Reshaping a two-helix minibinder against a bacterial inner membrane protein

The starting design is a 64-residue minibinder that lays two helices against an inner membrane protein from Actinomycetaceae, possibly a single domain of it. All structures and binding effects here are predictions from computer-built interfaces, not measurements.

Target: MTPTMLPAYSSAQTVGGLVNPGTVEAAGLLAGGMSVRAVNDRLVADNLTRTQSSQNRRRLATTTTRHLSHLGPDALAHVAQARPGFELLLWLAIVSEARLFADCARDAVWEALVLAERPFRVADFDEFWRLKALTEPSLAALSAANRKRQRSVFLRCLREAGFIDGAGAPLPLLVPPSVARLVNGAPEPWGWPLREAFPVPQAQFDVLDGEALEQYRMRRSG

Starting design: SVKRTTDNFIFYAKMKKREIDELIDRIKNSDSKEFTPDLKIELLYHISRLIIQYVKYLIKIKKM

Predicted complex (target, then binder):
Amino acid sequence: MTPTMLPAYSSAQTVGGLVNPGTVEAAGLLAGGMSVRAVNDRLVADNLTRTQSSQNRRRLATTTTRHLSHLGPDALAHVAQARPGFELLLWLAIVSEARLFADCARDAVWEALVLAERPFRVADFDEFWRLKALTEPSLAALSAANRKRQRSVFLRCLREAGFIDGAGAPLPLLVPPSVARLVNGAPEPWGWPLREAFPVPQAQFDVLDGEALEQYRMRRSG
Amino acid sequence: SVKRTTDNFIFYAKMKKREIDELIDRIKNSDSKEFTPDLKIELLYHISRLIIQYVKYLIKIKKM
Repeated sequence: MTPTMLPAYSSAQTVGGLVNPGTVEAAGLLAGGMSVRAVNDRLVADNLTRTQSSQNRRRLATTTTRHLSHLGPDALAHVAQARPGFELLLWLAIVSEARLFADCARDAVWEALVLAERPFRVADFDEFWRLKALTEPSLAALSAANRKRQRSVFLRCLREAGFIDGAGAPLPLLVPPSVARLVNGAPEPWGWPLREAFPVPQAQFDVLDGEALEQYRMRRSG
Repeated sequence: SVKRTTDNFIFYAKMKKREIDELIDRIKNSDSKEFTPDLKIELLYHISRLIIQYVKYLIKIKKM
């Protein structure tokens, strides 16, 4: 049966973007074994977010470390080295935490960018929100100000991930095979594979895993 | 390519069917206080739009 007890939509995605100042450094600290709290404190203490407001500095550090906490060791190492496609692993991180972002990407952004090949803009996010609010009381209860802040973060994250340009138009994005493997291996917090929250042709995620790749190489060398 | 286009249509249809099924289940399983009659009408209108898109893409898939 379909899972019916998903968590309420969060009101928390209101600051920052996908690749915040200090994100790569924070991923390295986490990969090295530092706790999320210690990394958060380090970001604030060293002002790696480059913010003047101490409150905004703490909020951005908290958001950054919270997102990164969803990534496993190999994904964290990939981000820490800024390897090709690391922005997509940060997208994986945010859609692992933010059910609203995951649903919007899968249901609305994918349709616009991949199927219709049209821009995804402010009005498209607002329509998705309106329709979801019909059956999600926690979303219906959120203020217009909260919606506009989350909308701003969402669109910024789409741009930074490389899915859209500044006008919201789809960009030709290729998912590196190593990134696709990490996405395919991620937990399914919402009951569906998070590759579906990547608004790209889904066939890009049809990659050989390490064991299958080894079998493929053995057959070719024989 | 035709294969990539077909795969995209299949994925879209799958997602629309899932969305339709979830909304229908929400309406069927609601008590009388959860959804007002006006809300149920709006949800049924939304479901109708989803069904049209779903069938449209099933037709496209079959033509390929």

On the binder's first helix, Phe11 and Tyr12 rest against the target's Trp110, while Lys14 and Arg18 pair with its Glu196. The second helix brings Leu39, Glu42 and Leu43 to the target's Leu134. Each variant makes one replacement in the binder and is compared with the working design, the best so far.

With Asp38→Leu, predicted binding is improved. Neither side chain on the second helix holds a steady target contact, though the binder's Arg49 loses an unfavorable approach to the target's Arg130. That relief may contribute, as may leucine's greater preference for helices. Leu38 joins the working design.

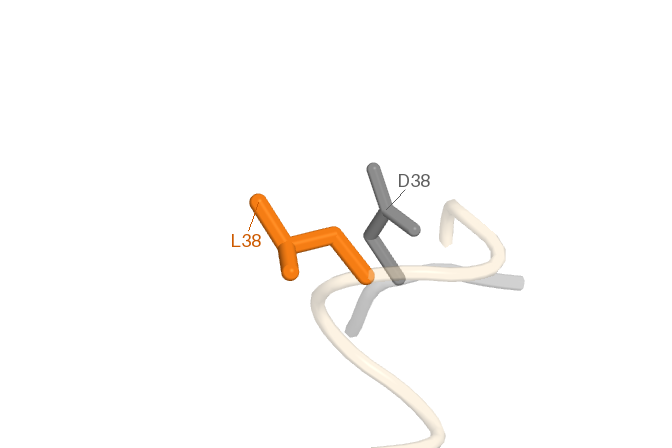
Asp38→Leu, with no target residue near enough to draw; close-ups show old side chains in gray, new ones in orange and target residues in blue. The close-ups each come from a single predicted structure, whose polar contacts are dashed; the description keeps to bonds found in a majority of the models.

Lys17→Leu has a strongly negative predicted effect, leaving no reliable binding pose. This first-helix lysine has no lasting contact with the target, so the contacts do not explain the loss.

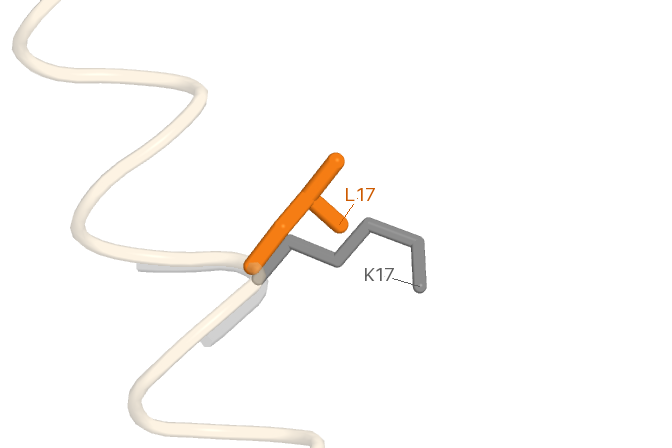
Lys17→Leu, with no target residue close enough to appear.

Predicted binding is sharply reduced by Phe11→Ser. The phenylalanine lies against the target's Trp110, Glu196 and Gln202, and serine reaches only Trp110 and Gln202. The binder's Lys14 also loses its salt bridge to Glu196. New contacts farther along the helix do not compensate, suggesting that the broad ring matters.

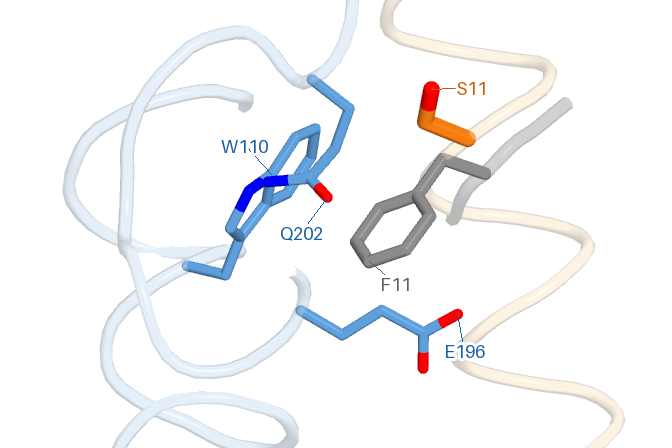
Phe11→Ser beside the target's Trp110, Glu196 and Gln202.

For Asn8→Trp, the predicted effect is heavily negative. Asparagine fits against the target's Trp110, whereas the variant has no dependable pose. The much larger indole may not have room here.

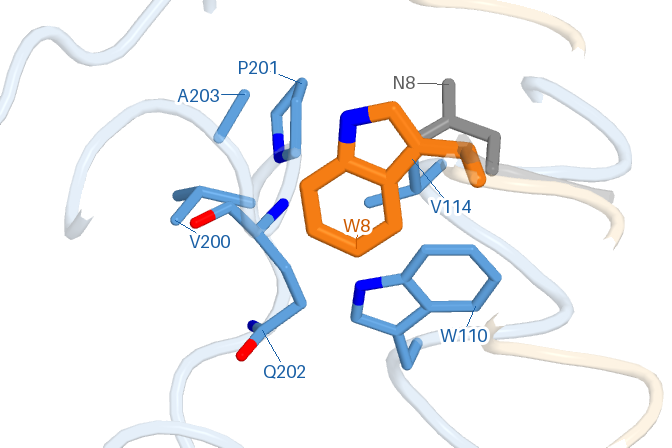
Asn8→Trp laid onto the earlier pose, near target residues including Trp110, Val114 and Pro201.

Phe9→Trp greatly reduces predicted binding. The original ring leans on the target's Leu115, but with tryptophan the binder cannot be placed with confidence. Aromatic character alone is apparently not enough.

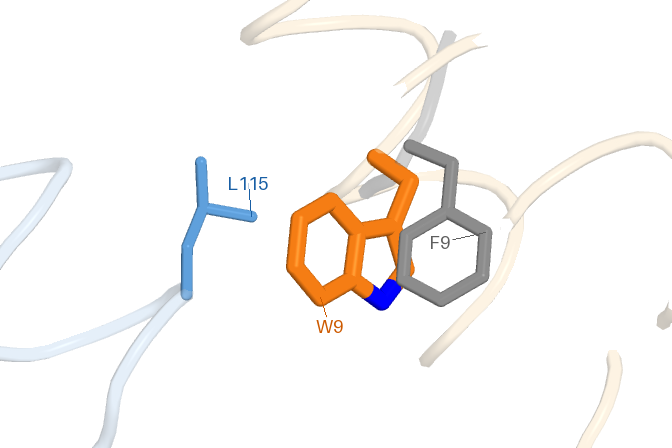
Phe9→Trp next to the target's Leu115.

After Glu42→Asp, predicted binding is much reduced. Glutamate forms a salt bridge with the target's Arg130 and lies against Leu134. Aspartate keeps the charge on a chain one carbon shorter and yields no convincing pose, so reach probably matters.

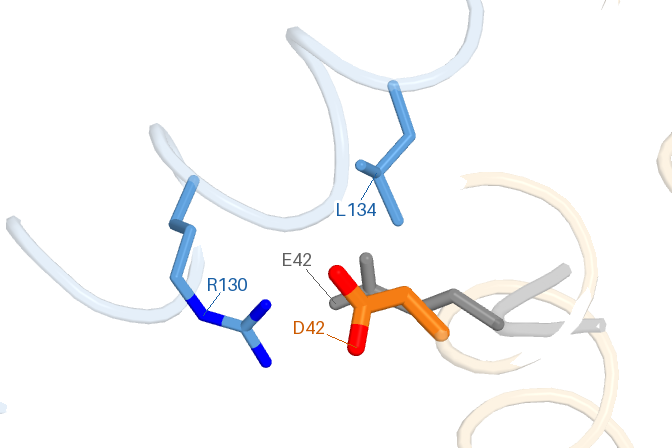
Glu42→Asp with the target's Arg130 and Leu134.

The predicted effect of Glu22→Phe is positive. On the first helix, the glutamate only grazes the target's Arg106, and the ring just brushes Thr135 and Glu136. Meanwhile, the binder's Glu19 gains a salt bridge to the target's Lys132, so the benefit may be partly indirect. Phe22 is carried forward.

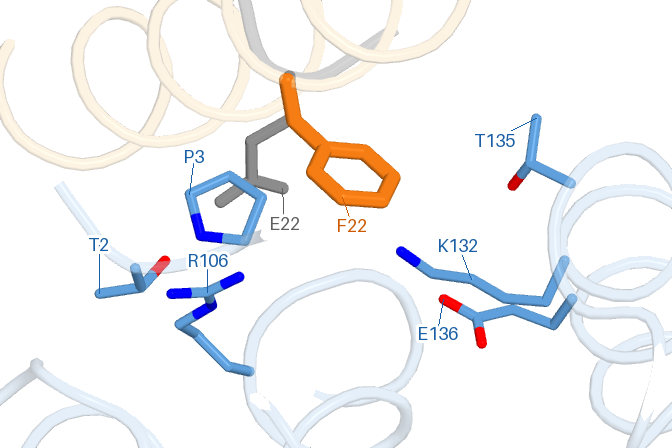
Glu22→Phe among target residues including Arg106, Lys132, Thr135 and Glu136.

Glu19→Tyr greatly improves predicted binding. Glutamate pairs with the target's Lys132 but also sits near the like-charged Asp107. Neutral tyrosine hydrogen-bonds to Lys132, plausibly keeping a partner while shedding the repulsion.

The pose shifts too. The binder's Met15 gains contact with the target's Trp110 and Glu196, and Asn8 moves from Trp110 to Val114, while Phe9 loosens from Leu115 and Lys14 gives up Glu196. The gain may reflect this whole rearrangement, and Tyr19 enters the working design.

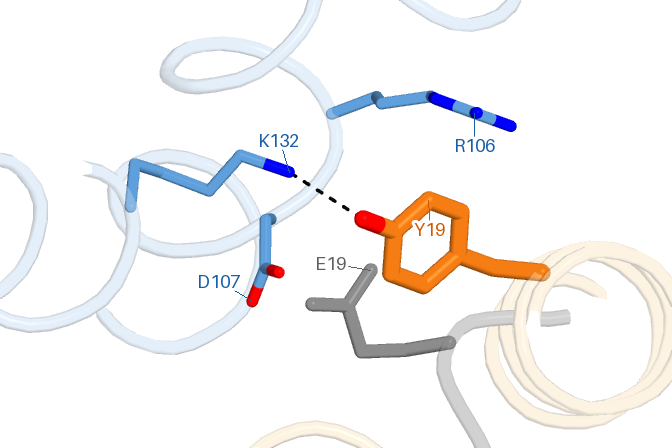
Glu19→Tyr near the target's Arg106, Asp107 and Lys132.

With Arg49→Tyr, predicted binding is reduced by a wide margin. In the current pose, this second-helix arginine makes a salt bridge to the target's Glu111. Tyrosine touches and hydrogen-bonds to that glutamate, but the binder's Tyr12 loses its own hydrogen bond there and its contact with Trp110. A neutral ring seems a poor substitute for the charge pair.

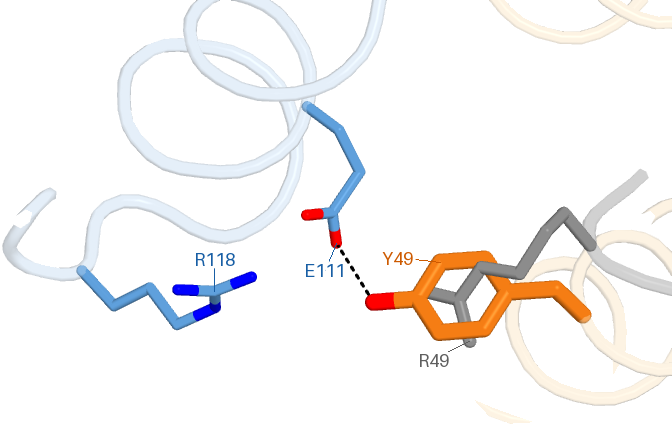
Arg49→Tyr with the target's Glu111 and Arg118.

Gln53→Arg has a negative predicted effect. Glutamine rests on the target's Glu111 and Leu115, and arginine adds Ala116 without forming a salt bridge. Elsewhere, the binder's Tyr45 gains a hydrogen bond to Glu127, but Tyr12 leaves Trp110 and Phe22 leaves Leu6, a target residue it has come to rest on. Those losses may outweigh the additions.

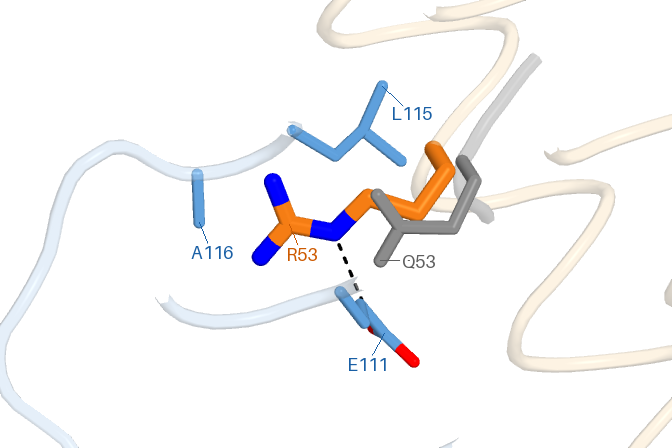
Gln53→Arg beside the target's Glu111, Leu115 and Ala116.

Predicted binding is essentially unchanged by Tyr45→His. Both rings lie against the target's Leu131, so the smaller one appears sufficient. The working design keeps tyrosine.

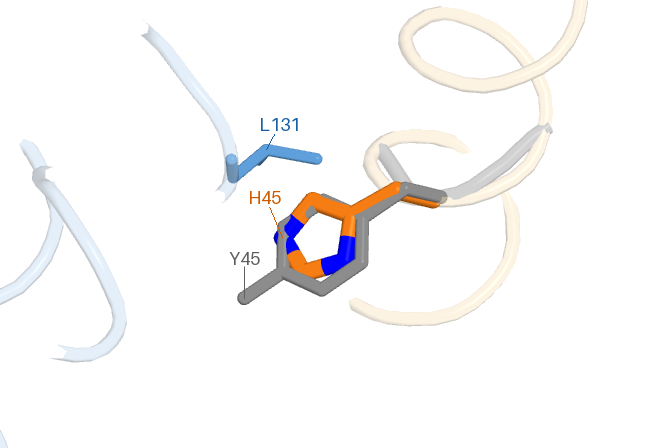
Tyr45→His at the target's Leu131.

Tyr19→Arg leaves predicted binding severely reduced. Tyrosine's hydrogen bond to the target's Lys132 gives way to a complex with no trustworthy pose. Arginine would bring positive charge toward Lys132 and Arg106. Together with the glutamate result, this suggests that a neutral side chain best suits this patch of mixed charges.

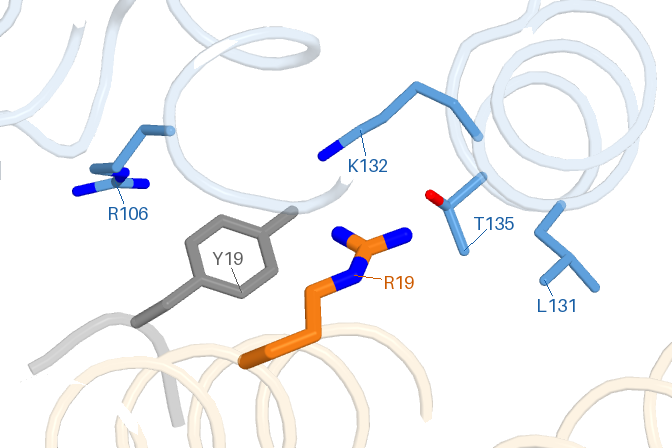
Tyr19→Arg amid the target's Arg106, Leu131, Lys132 and Thr135.

The predicted effect of Glu42→Ile is strongly negative. By now the glutamate pairs with the target's Lys132 and both touches and hydrogen-bonds to Thr135. Isoleucine offers only a nonpolar contact with Leu134, and the binder's Tyr12 and Lys16 also lose interactions. Taken with aspartate, this implies that the position needs both length and negative charge.

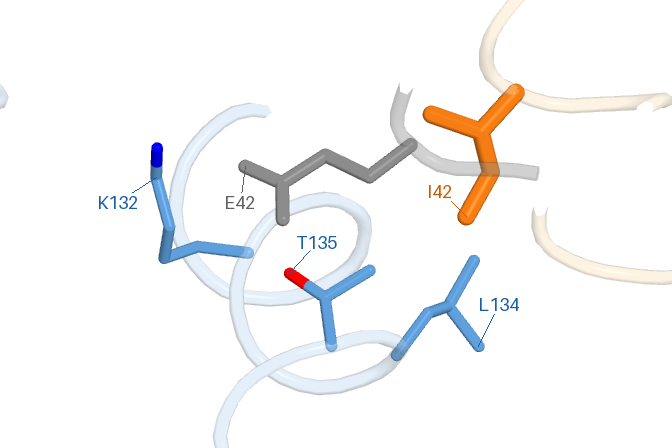
Glu42→Ile with the target's Lys132, Leu134 and Thr135.

Under Arg18→Pro, predicted binding is far weaker. Arginine bridges to the target's Glu196, despite lying near Arg106, while proline has no stable contact. The pose moves, and the binder's Tyr19, Phe22 and Phe35 all lose partners. Proline lacks the backbone hydrogen that helices rely on, so distortion probably compounds the missing salt bridge.

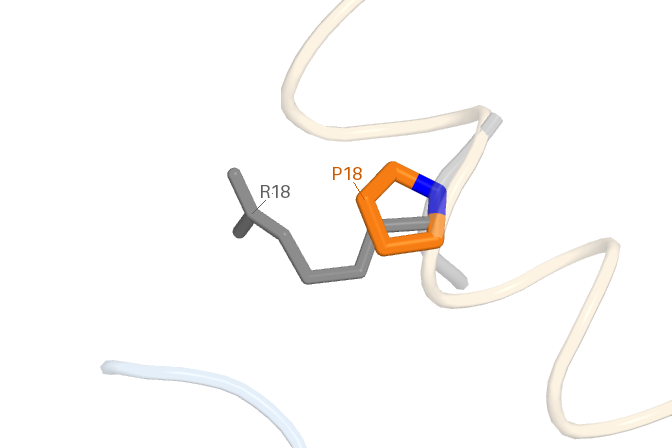
Arg18→Pro with the old binder laid onto the new pose and no target residue near enough to draw.

Lys16→Arg reduces predicted binding steeply. Lysine forms a salt bridge with the target's Asp107, and although arginine keeps the charge, no credible pose emerges. Its broader tip may fit poorly, but the contacts cannot settle that.

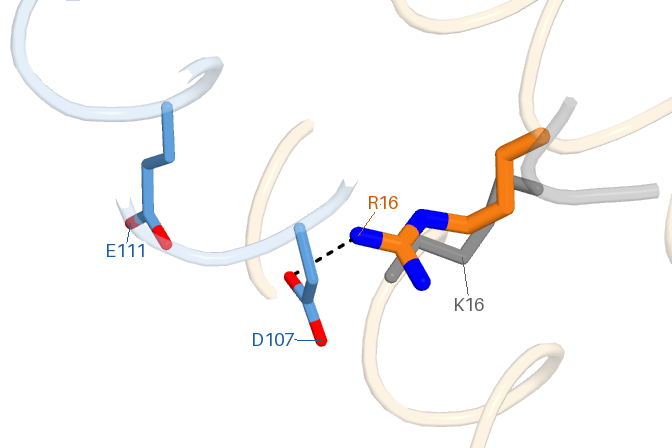
Lys16→Arg near the target's Asp107 and Glu111.

Asn29→Ser leaves predicted binding about the same. Neither small polar side chain, late in the first helix, engages the target consistently. Asparagine stays.

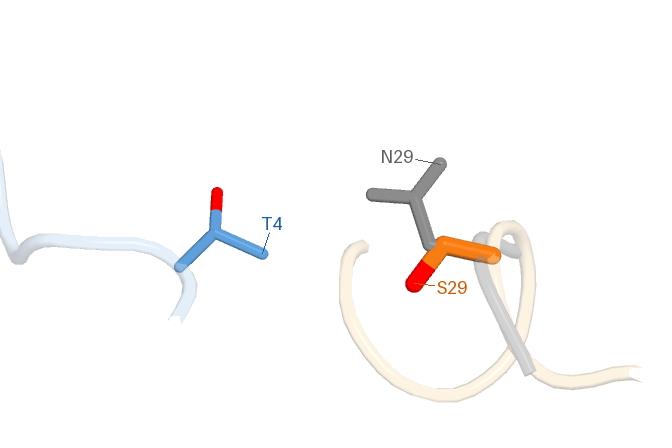
Asn29→Ser near the target's Thr4.

For Asp25→Glu, the predicted effect is neutral. The extra length keeps the charge and finds no steady target partner, so the working design retains aspartate.

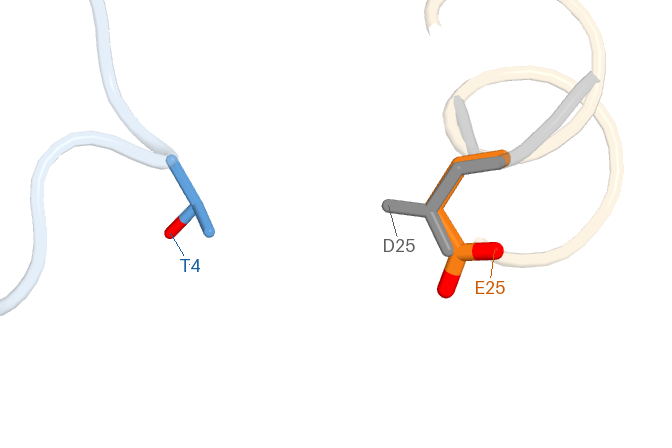
Asp25→Glu near the target's Thr4.

With Phe9→Leu, predicted binding is greatly reduced. Phenylalanine now only skims the target's Leu115, yet the leucine variant has no reliable pose. So light a contact does not explain why both larger and smaller replacements fare badly; the ring may help shape the binder itself.

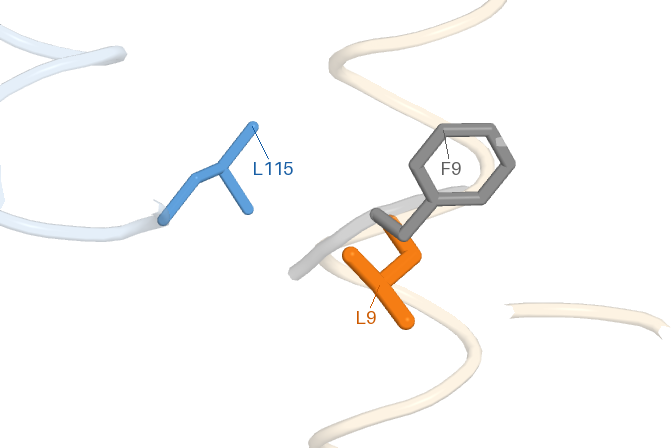
Phe9→Leu beside the target's Leu115.

The best design overall combines Asp38→Leu + Glu22→Phe + Glu19→Tyr. Its predicted binding is greatly improved over the start, and its interface is modelled with confidence.

Final design: SVKRTTDNFIFYAKMKKRYIDFLIDRIKNSDSKEFTPLLKIELLYHISRLIIQYVKYLIKIKKM

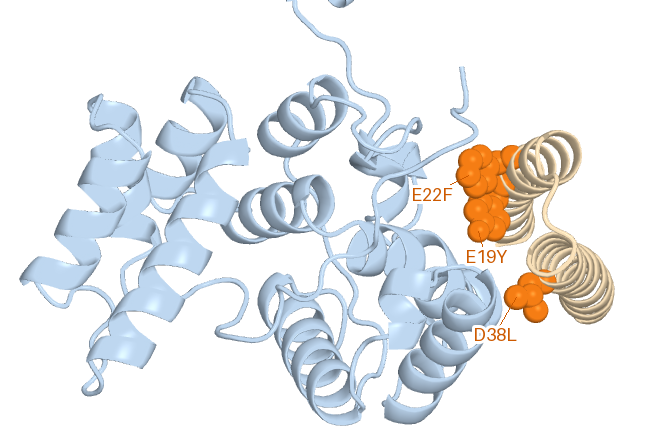
The final complex, with the target in pale blue, the binder in pale orange and side chains that differ from the start as orange spheres.

Against this target, the predictions favor aromatic and nonpolar cover around Trp110, supplied by the binder's Phe11, Tyr12 and Met15. They also favor well-matched charges: the binder's Lys16 with Asp107, Arg18 with Glu196, Arg49 with Glu111, and a full-length Glu42 with Lys132. Of the residues tried at binder position 19, neutral, hydrogen-bonding tyrosine does best. Hydrophobic side chains suit binder positions 22 and 38, where phenylalanine ends up against the target's Thr2 and Leu6, and leucine against Leu134.

Binder positions 25, 29 and 45 tolerate the modest replacements tried. The predictions argue against great bulk at 8, a small side chain at 11, proline at 18 and arginine at 16, 19 or 53. They also favor keeping Phe9 and Lys17, even though neither has much contact with the target.